# Side-chain changes in a minibinder against KdsC

The target is 3-deoxy-D-manno-octulosonate 8-phosphate phosphatase KdsC from Gemmatimonadota.

Target sequence: MDPVLARRIRLLALDVDGVLTDNGIFLGPVDGRRVELKRFDIQDGLGIRLLQGTPIEVVWISARESEATRLRADELNIGALIQDSGGRKLPALAALLTARGLDWTEVAFVGDDLADLSVMERVGLPIAVANATDEIKAVAKWTTMRSGGQGAVREVIEALLKARGEWATVVARYRAARDVA

Starting minibinder sequence: SDVVGVAFVKTLEDGSNLFAILDKDGDLRIYRAAPEQVTLADILDSAEPVPEEDARIRRVSEDEYLVDVDGRRYRLRRDPPRGPISSFLVVEE

The two are predicted to dock like this:
């Protein structure tokens, strides 16, 4: 990961399906109601928590409205959750950047599919997950080894903090706050 | 200078975007912007406010608004402050 680009980042924007998840959803009736479940990776969650106390805010941008996503975002104290069923991620992220006083060079975005292309082409650090389409990988400046829902977001966070020279400090802070060994 | 909040609401069928702008007096307004007009400066300079007859807005609390626009209802809840102006959680009902 390019350390010049990594040092500029103040916002890590994440697609949800295919990035935080493996693109799978479980649908079923439960007590006559439609229920949707998703699987989130635990190591991604810890990675996101390691950014707390850094200048990097994490936000989630999804084209699919999902209660499961909202529950996970609440659990992780995500800075903003955007769930636009129309799939227009670029104007939503632009409004958020205005609210934060950030420019596009300060944004890393992790995407996987064609709905992400307009955002990937605009951000300072576009990142593809291993399972991304060829079009997304072609515009990305960095591609993960791990797939979405299988630790890809954790890999991004580690690579970002390492490229910034901050990984050892973040790990030491985590151990000091939680160290029982 | 008087803007304290901004949100993206939706994209219309013609590709234009609806943005909600909150001023310091607590008045929320809906603006219709061309697809390329995505900065606050572009919206305020060039986007047209949506007339009241086409965007009905009701403040339901200090931090929460209901917006009826384009045949849909949206709930906008102001997020805790994290930057120079507020973002919103936007939920279609």

All the structures and binding outcomes here come from computation, and none has been measured.

## Round 1: serine 61 to alanine

The binder's Ser61 sits in its fourth strand and makes no lasting contact with the target. With alanine there, the modelled interface improves, and this design becomes the reference against which the next change is judged.

Ala61 has no lasting contact either, so the contacts don't explain the gain. An indirect effect on the binder's own fold is possible.

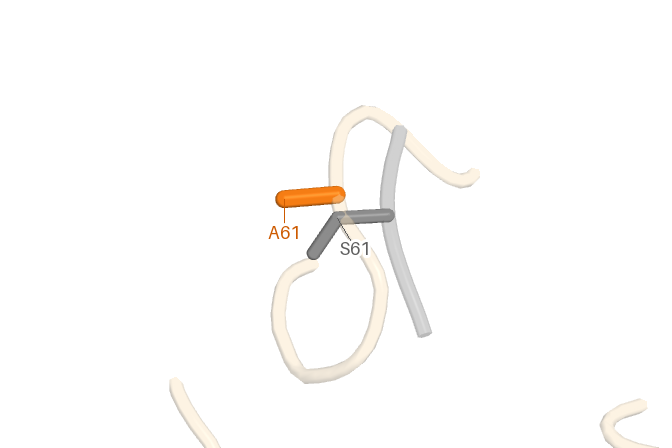
Serine 61 to alanine, with no target residue near enough to draw; close-ups show the old side chain in gray, the new one in orange and target residues in blue. Dashes in these pictures mark polar contacts in a single prediction; the text goes by what most predictions agree on, which may be fewer bonds.

## Round 2: serine 87 to phenylalanine

Ser87, in a loop near the binder's C-terminus, hydrogen-bonds to the target's Arg100. The modelled interface deteriorates with phenylalanine in its place, so serine stays.

The ring gives up the hydrogen bond and lies against the target's Ile82, Ala95, Leu96 and Ala99. That looks like useful hydrophobic packing, but the binder's Phe8 loses the target's Asp84, and the binder's Pro84 loses the target's Ala99. Making room for so large a group probably disturbs the fit elsewhere.

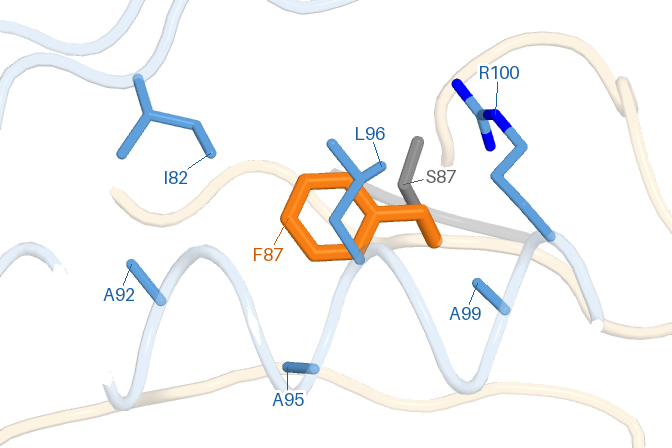
Serine 87 to phenylalanine, with target residues Ile82, Ala92, Ala95, Leu96, Ala99 and Arg100.

## Round 3: phenylalanine 8 to leucine

On the binder's first strand, Phe8 rests against the target's Asp84 and against Pro91 and Ala92 in a target helix. Leucine makes the modelled interface deteriorate sharply, and the reference keeps Phe8.

The variant cannot be placed on the target with confidence, so it has no contacts worth interpreting. Leucine is still hydrophobic, which suggests that this spot also needs the reach and flat face of an aromatic ring.

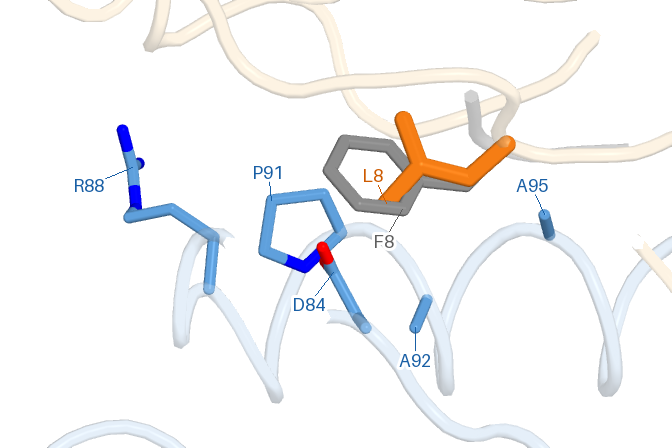
Phenylalanine 8 to leucine, shown with the target's Asp84, Arg88, Pro91, Ala92 and Ala95.

## Round 4: serine 87 to lysine

This change puts a long, positive side chain in place of the binder's Ser87, the hydrogen-bond partner of the target's Arg100. The result is a severe deterioration of the modelled interface, and lysine is discarded.

No reliable binding arrangement emerges. As with phenylalanine, size is a plausible problem, and lysine may make it worse by bringing a like charge close to Arg100.

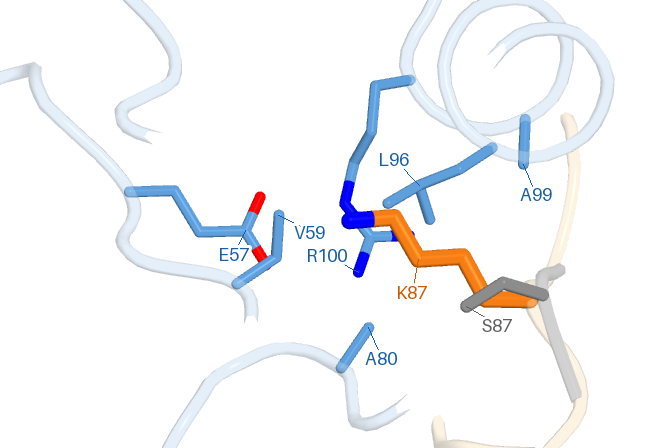
Serine 87 to lysine, laid onto the earlier design's pose, with target residues Glu57, Val59, Ala80, Leu96, Ala99 and Arg100.

## Round 5: phenylalanine 19 to tyrosine

Phe19, on the binder's second strand, covers Pro91 and Ala95 of the target helix. When it becomes tyrosine, the modelled interface deteriorates, and the change is dropped.

Tyr19 keeps that packing and adds a hydrogen bond to the backbone of Pro91. Meanwhile, the binder's Val38 trades the target's Pro91 for Leu90, and the binder's Pro84 slips off the target's Ala99. The hydroxyl seems awkward to accommodate on this nonpolar surface, even when it finds a partner.

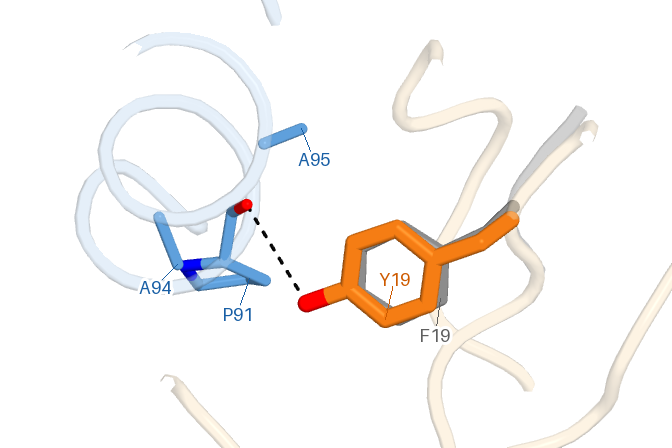
Phenylalanine 19 to tyrosine, beside the target's Pro91, Ala94 and Ala95.

## Round 6: proline 84 to serine

The binder's loop residue Pro84 nestles against the target's Ala99, Arg100 and Gly101, where the helix ends. With serine, the modelled interface deteriorates badly, so the reference is unchanged.

The prediction gives no trustworthy placement for this variant. Proline offers a nonpolar ring and restricts the backbone, so replacing it may both remove packing and loosen the loop.

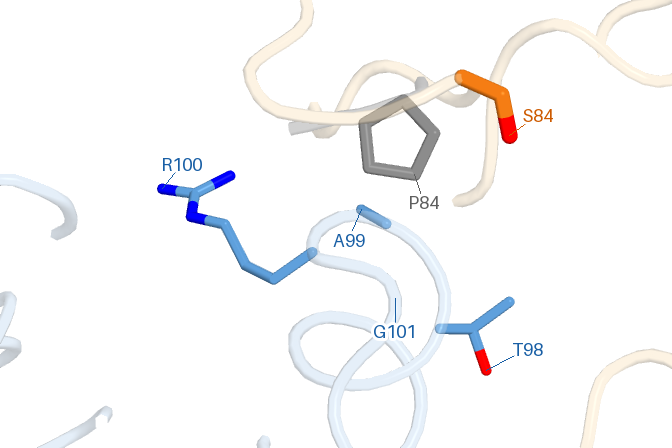
Proline 84 to serine, with target residues Thr98, Ala99, Arg100 and Gly101.

## Round 7: valine 9 to isoleucine

Val9 follows Phe8 in the binder's first strand and has no persistent contact with the target. Isoleucine leaves the modelled interface essentially unchanged and is not carried forward.

Ile9 does not engage the target either. Neighbouring side chains in a strand usually point in opposite directions, so the added carbon probably faces away from the surface that Phe8 meets.

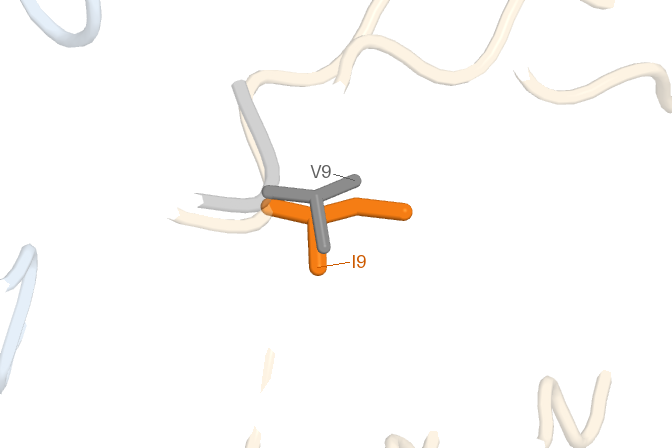
Valine 9 to isoleucine, with no target residue close enough to be drawn.

## Round 8: valine 6 to isoleucine

Val6, in the same binder strand, packs against the target's Ala95, Thr98 and Ala99. Here the modelled interface improves with isoleucine, and the new reference carries Ile6 along with Ala61.

Ile6 touches the same residues that valine does. Their short side chains leave a shallow surface on the helix, which an extra carbon probably fills more snugly. Isoleucine also keeps the beta-branching that suits a strand.

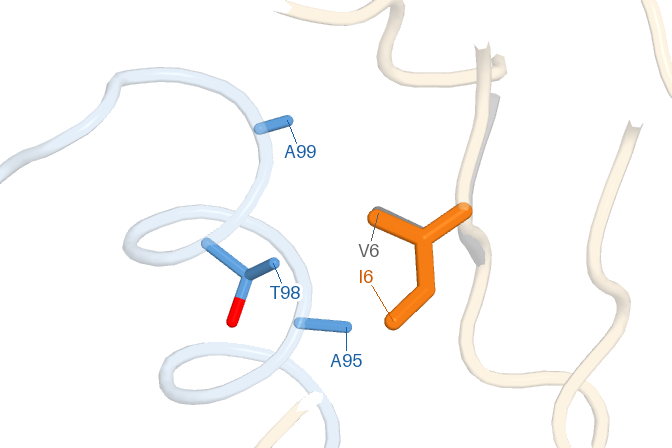
Valine 6 to isoleucine, against the target's Ala95, Thr98 and Ala99.

## Round 9: arginine 82 to tyrosine

The binder's Arg82, in the loop that holds Pro84, forms a salt bridge with the target's Glu57. It also lies against the target's Gly79 and Arg100, despite sharing the latter's positive charge. Tyrosine causes a large deterioration in the modelled interface, and arginine is retained.

Tyr82 touches only Arg100. The like-charge pairing is gone, but so are the salt bridge and the Gly79 contact, which apparently matter much more than any repulsion relieved.

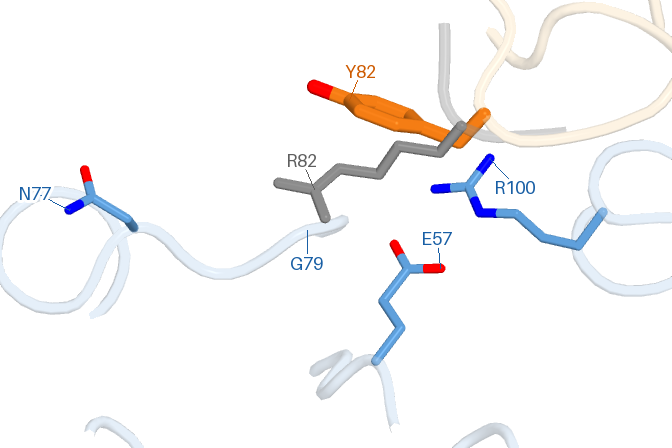
Arginine 82 to tyrosine, with target residues Glu57, Asn77, Gly79 and Arg100.

## Round 10: glutamate 52 to aspartate

Glu52 lies in a binder loop with no regular partner on the target. The modelled interface holds about level with aspartate, and the reference keeps glutamate.

Asp52 also stays clear of the target. Shortening a side chain away from the interface while preserving its charge presumably changes little that the target can sense.

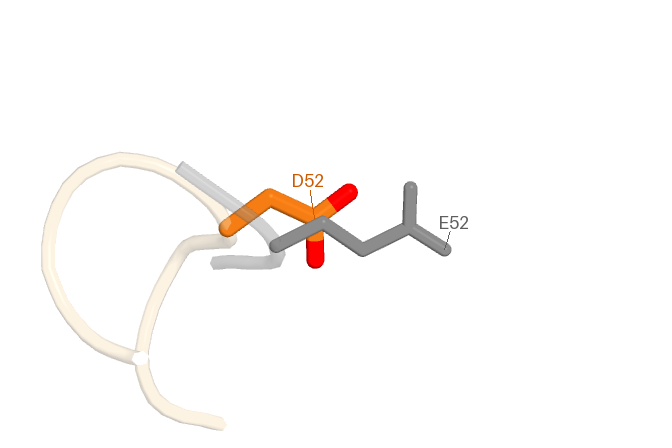
Glutamate 52 to aspartate, where no target residue lies near enough to appear.

## Round 11: valine 38 to isoleucine

From a binder loop, Val38 leans on Pro91 and Ala94 of the target helix. Swapping in isoleucine improves the modelled interface, so Ile38 joins Ile6 and Ala61 in the reference.

The partners remain Pro91 and Ala94. As at position 6, the likely benefit is that a slightly larger aliphatic group fits more closely over small nonpolar residues it already touches.

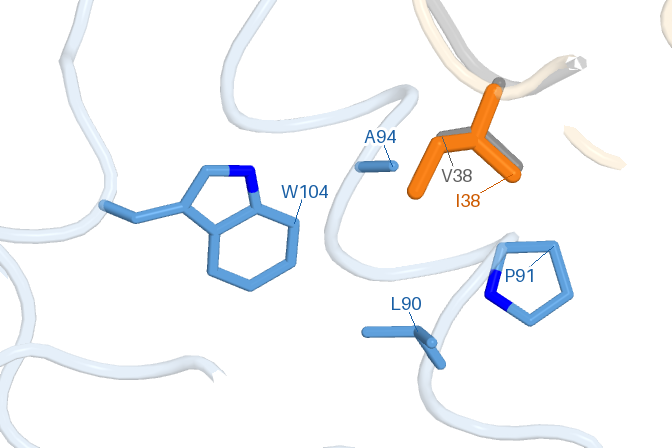
Valine 38 to isoleucine, shown with the target's Leu90, Pro91, Ala94 and Trp104.

## Round 12: alanine 7 to valine

The binder's Ala7, between Ile6 and Phe8, only grazes the target's Ala95. With valine, the modelled interface neither improves nor deteriorates appreciably, and the change is not kept.

Val7 still just brushes Ala95, so the extra bulk seems poorly aimed for packing. The hydrogen bond from the binder's Ser87 to the target's Arg100 disappears with no evident cost, which suggests that it contributes little.

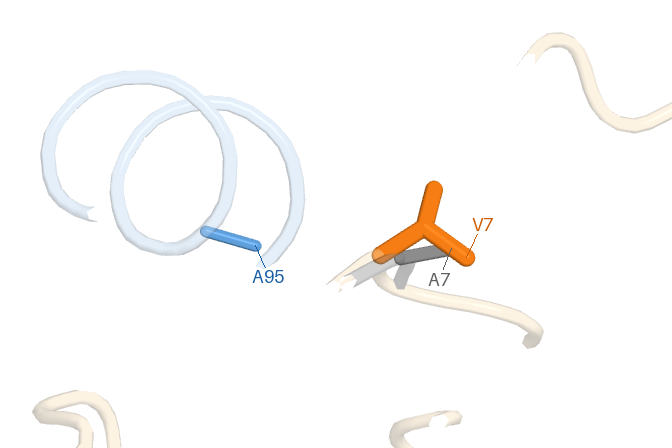
Alanine 7 to valine, next to the target's Ala95.

## Round 13: proline 84 to serine, with Ile6 and Ile38 present

The change from round 6 is now made on the current reference, where the binder's Pro84 still meets the target's Ala99, Arg100 and Gly101. Again the modelled interface deteriorates steeply, and proline stays.

This time there are contacts to read. Ser84 keeps no lasting hold on the target, while the binder's Ile85 loses both its packing on the target's Thr98 and its backbone-to-backbone hydrogen bond with Ala99. The binder's Arg82 gains packing on the target's Glu57, evidently too little to compensate. These losses support the idea that proline shapes the loop and positions its neighbour.

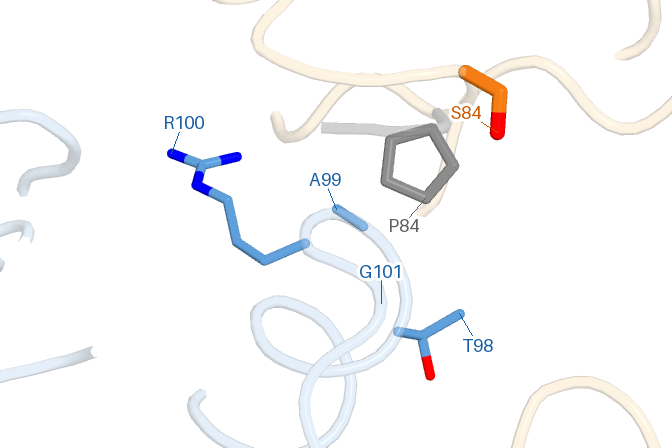
Proline 84 to serine on the updated reference, with the target's Thr98, Ala99, Arg100 and Gly101.

## Round 14: phenylalanine 8 to glutamate

Glutamate replaces the binder's Phe8, whose ring spans the target's Asp84, Pro91 and Ala92. A major deterioration of the modelled interface follows, and the reference stands.

The variant's position on the target is too uncertain to describe. A negative charge near Asp84 and a nonpolar patch is probably unfavourable. However, uncharged leucine also fares very badly, so loss of the ring may be explanation enough.

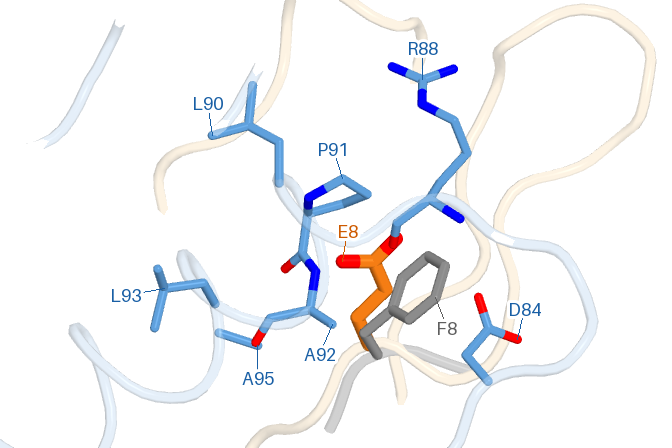
Phenylalanine 8 to glutamate, laid onto the earlier design's pose, with target residues Asp84, Arg88, Leu90, Pro91, Ala92, Leu93 and Ala95.

## Round 15: serine 87 to alanine

Alanine removes the hydroxyl from the binder's Ser87, which hydrogen-bonds to the target's Arg100 in the reference. The modelled interface is much the same, and serine remains.

Ala87 has only glancing contact with the target's Leu96, Ala99 and Arg100. The hydrogen bond therefore looks dispensable, as round 12 suggests. The trouble with phenylalanine and lysine more likely comes from the bulk they add, and perhaps from lysine's charge.

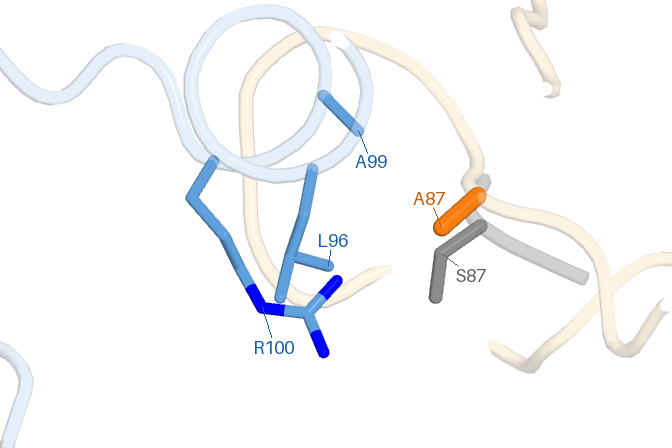
Serine 87 to alanine, near the target's Leu96, Ala99 and Arg100.

## Round 16: phenylalanine 19 to tyrosine, with Ile6 and Ile38 present

The change from round 5 returns on the current reference, in which the binder's Phe19 lies over the target's Pro91 and Ala95. Once more the modelled interface deteriorates, and phenylalanine is kept.

Tyr19 now touches only Ala95, with neither packing on Pro91 nor a hydrogen bond to it. Since tyrosine does worse both with and without that bond, the plain ring appears to be the better match for this patch.

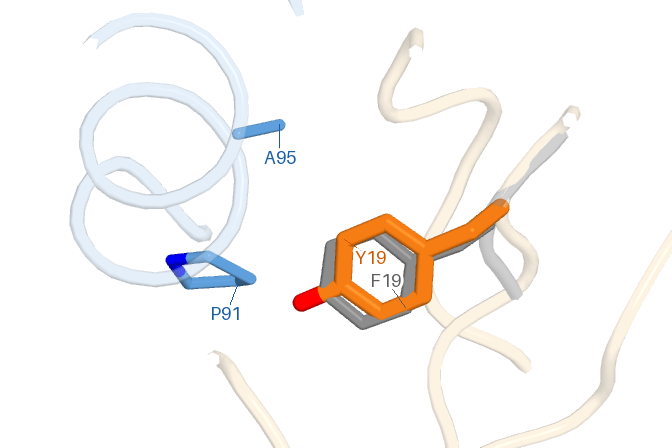
Phenylalanine 19 to tyrosine on the updated reference, with the target's Pro91 and Ala95.

## The best design

The best design is the reference from round 11, which combines serine 61 to alanine, valine 6 to isoleucine and valine 38 to isoleucine. Its modelled interface is greatly improved over the start and is predicted with confidence.

Final sequence: SDVVGIAFVKTLEDGSNLFAILDKDGDLRIYRAAPEQITLADILDSAEPVPEEDARIRRVAEDEYLVDVDGRRYRLRRDPPRGPISSFLVVEE

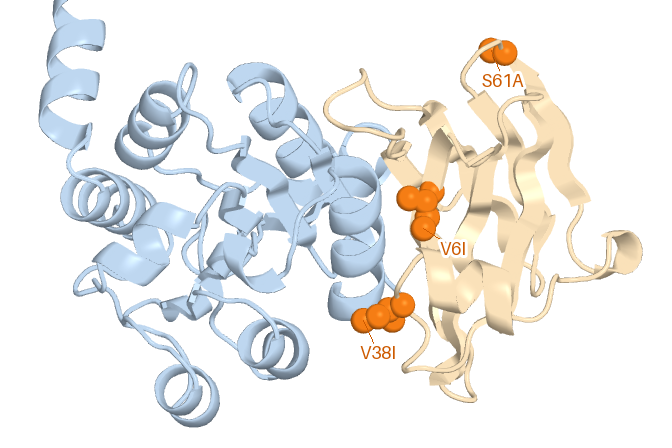
The whole final complex, with the target in pale blue, the binder in pale orange and side chains that differ from the start as orange spheres.

## What this target wants from a binder

The predictions favor close, nonpolar coverage of the target helix from Pro91 to Ala99. On the binder, that means phenylalanine at 8 and 19 around the Pro91 end, with isoleucine preferred to valine at 6 and 38. The binder's Thr11, Asn17 and Leu40 also touch the target, at Arg88, Pro91 and Thr98 respectively, but alternatives there are untested.

At the other end of the helix, the predictions favor a binder loop with Arg82 reaching the target's Glu57, Pro84 fitting against the helix end, and Ile85 making a backbone hydrogen bond to the target's Ala99. Binder position 87 does best with something small, either serine or alanine. Alanine is also preferred at 61, for reasons the contacts don't reveal, while the conservative changes at 7, 9 and 52 make little difference.

The changes to avoid, by these predictions, are removing the ring at 8, adding a hydroxyl at 19, giving up the salt bridge at 82 or the proline at 84, and putting a bulky or positive side chain at 87.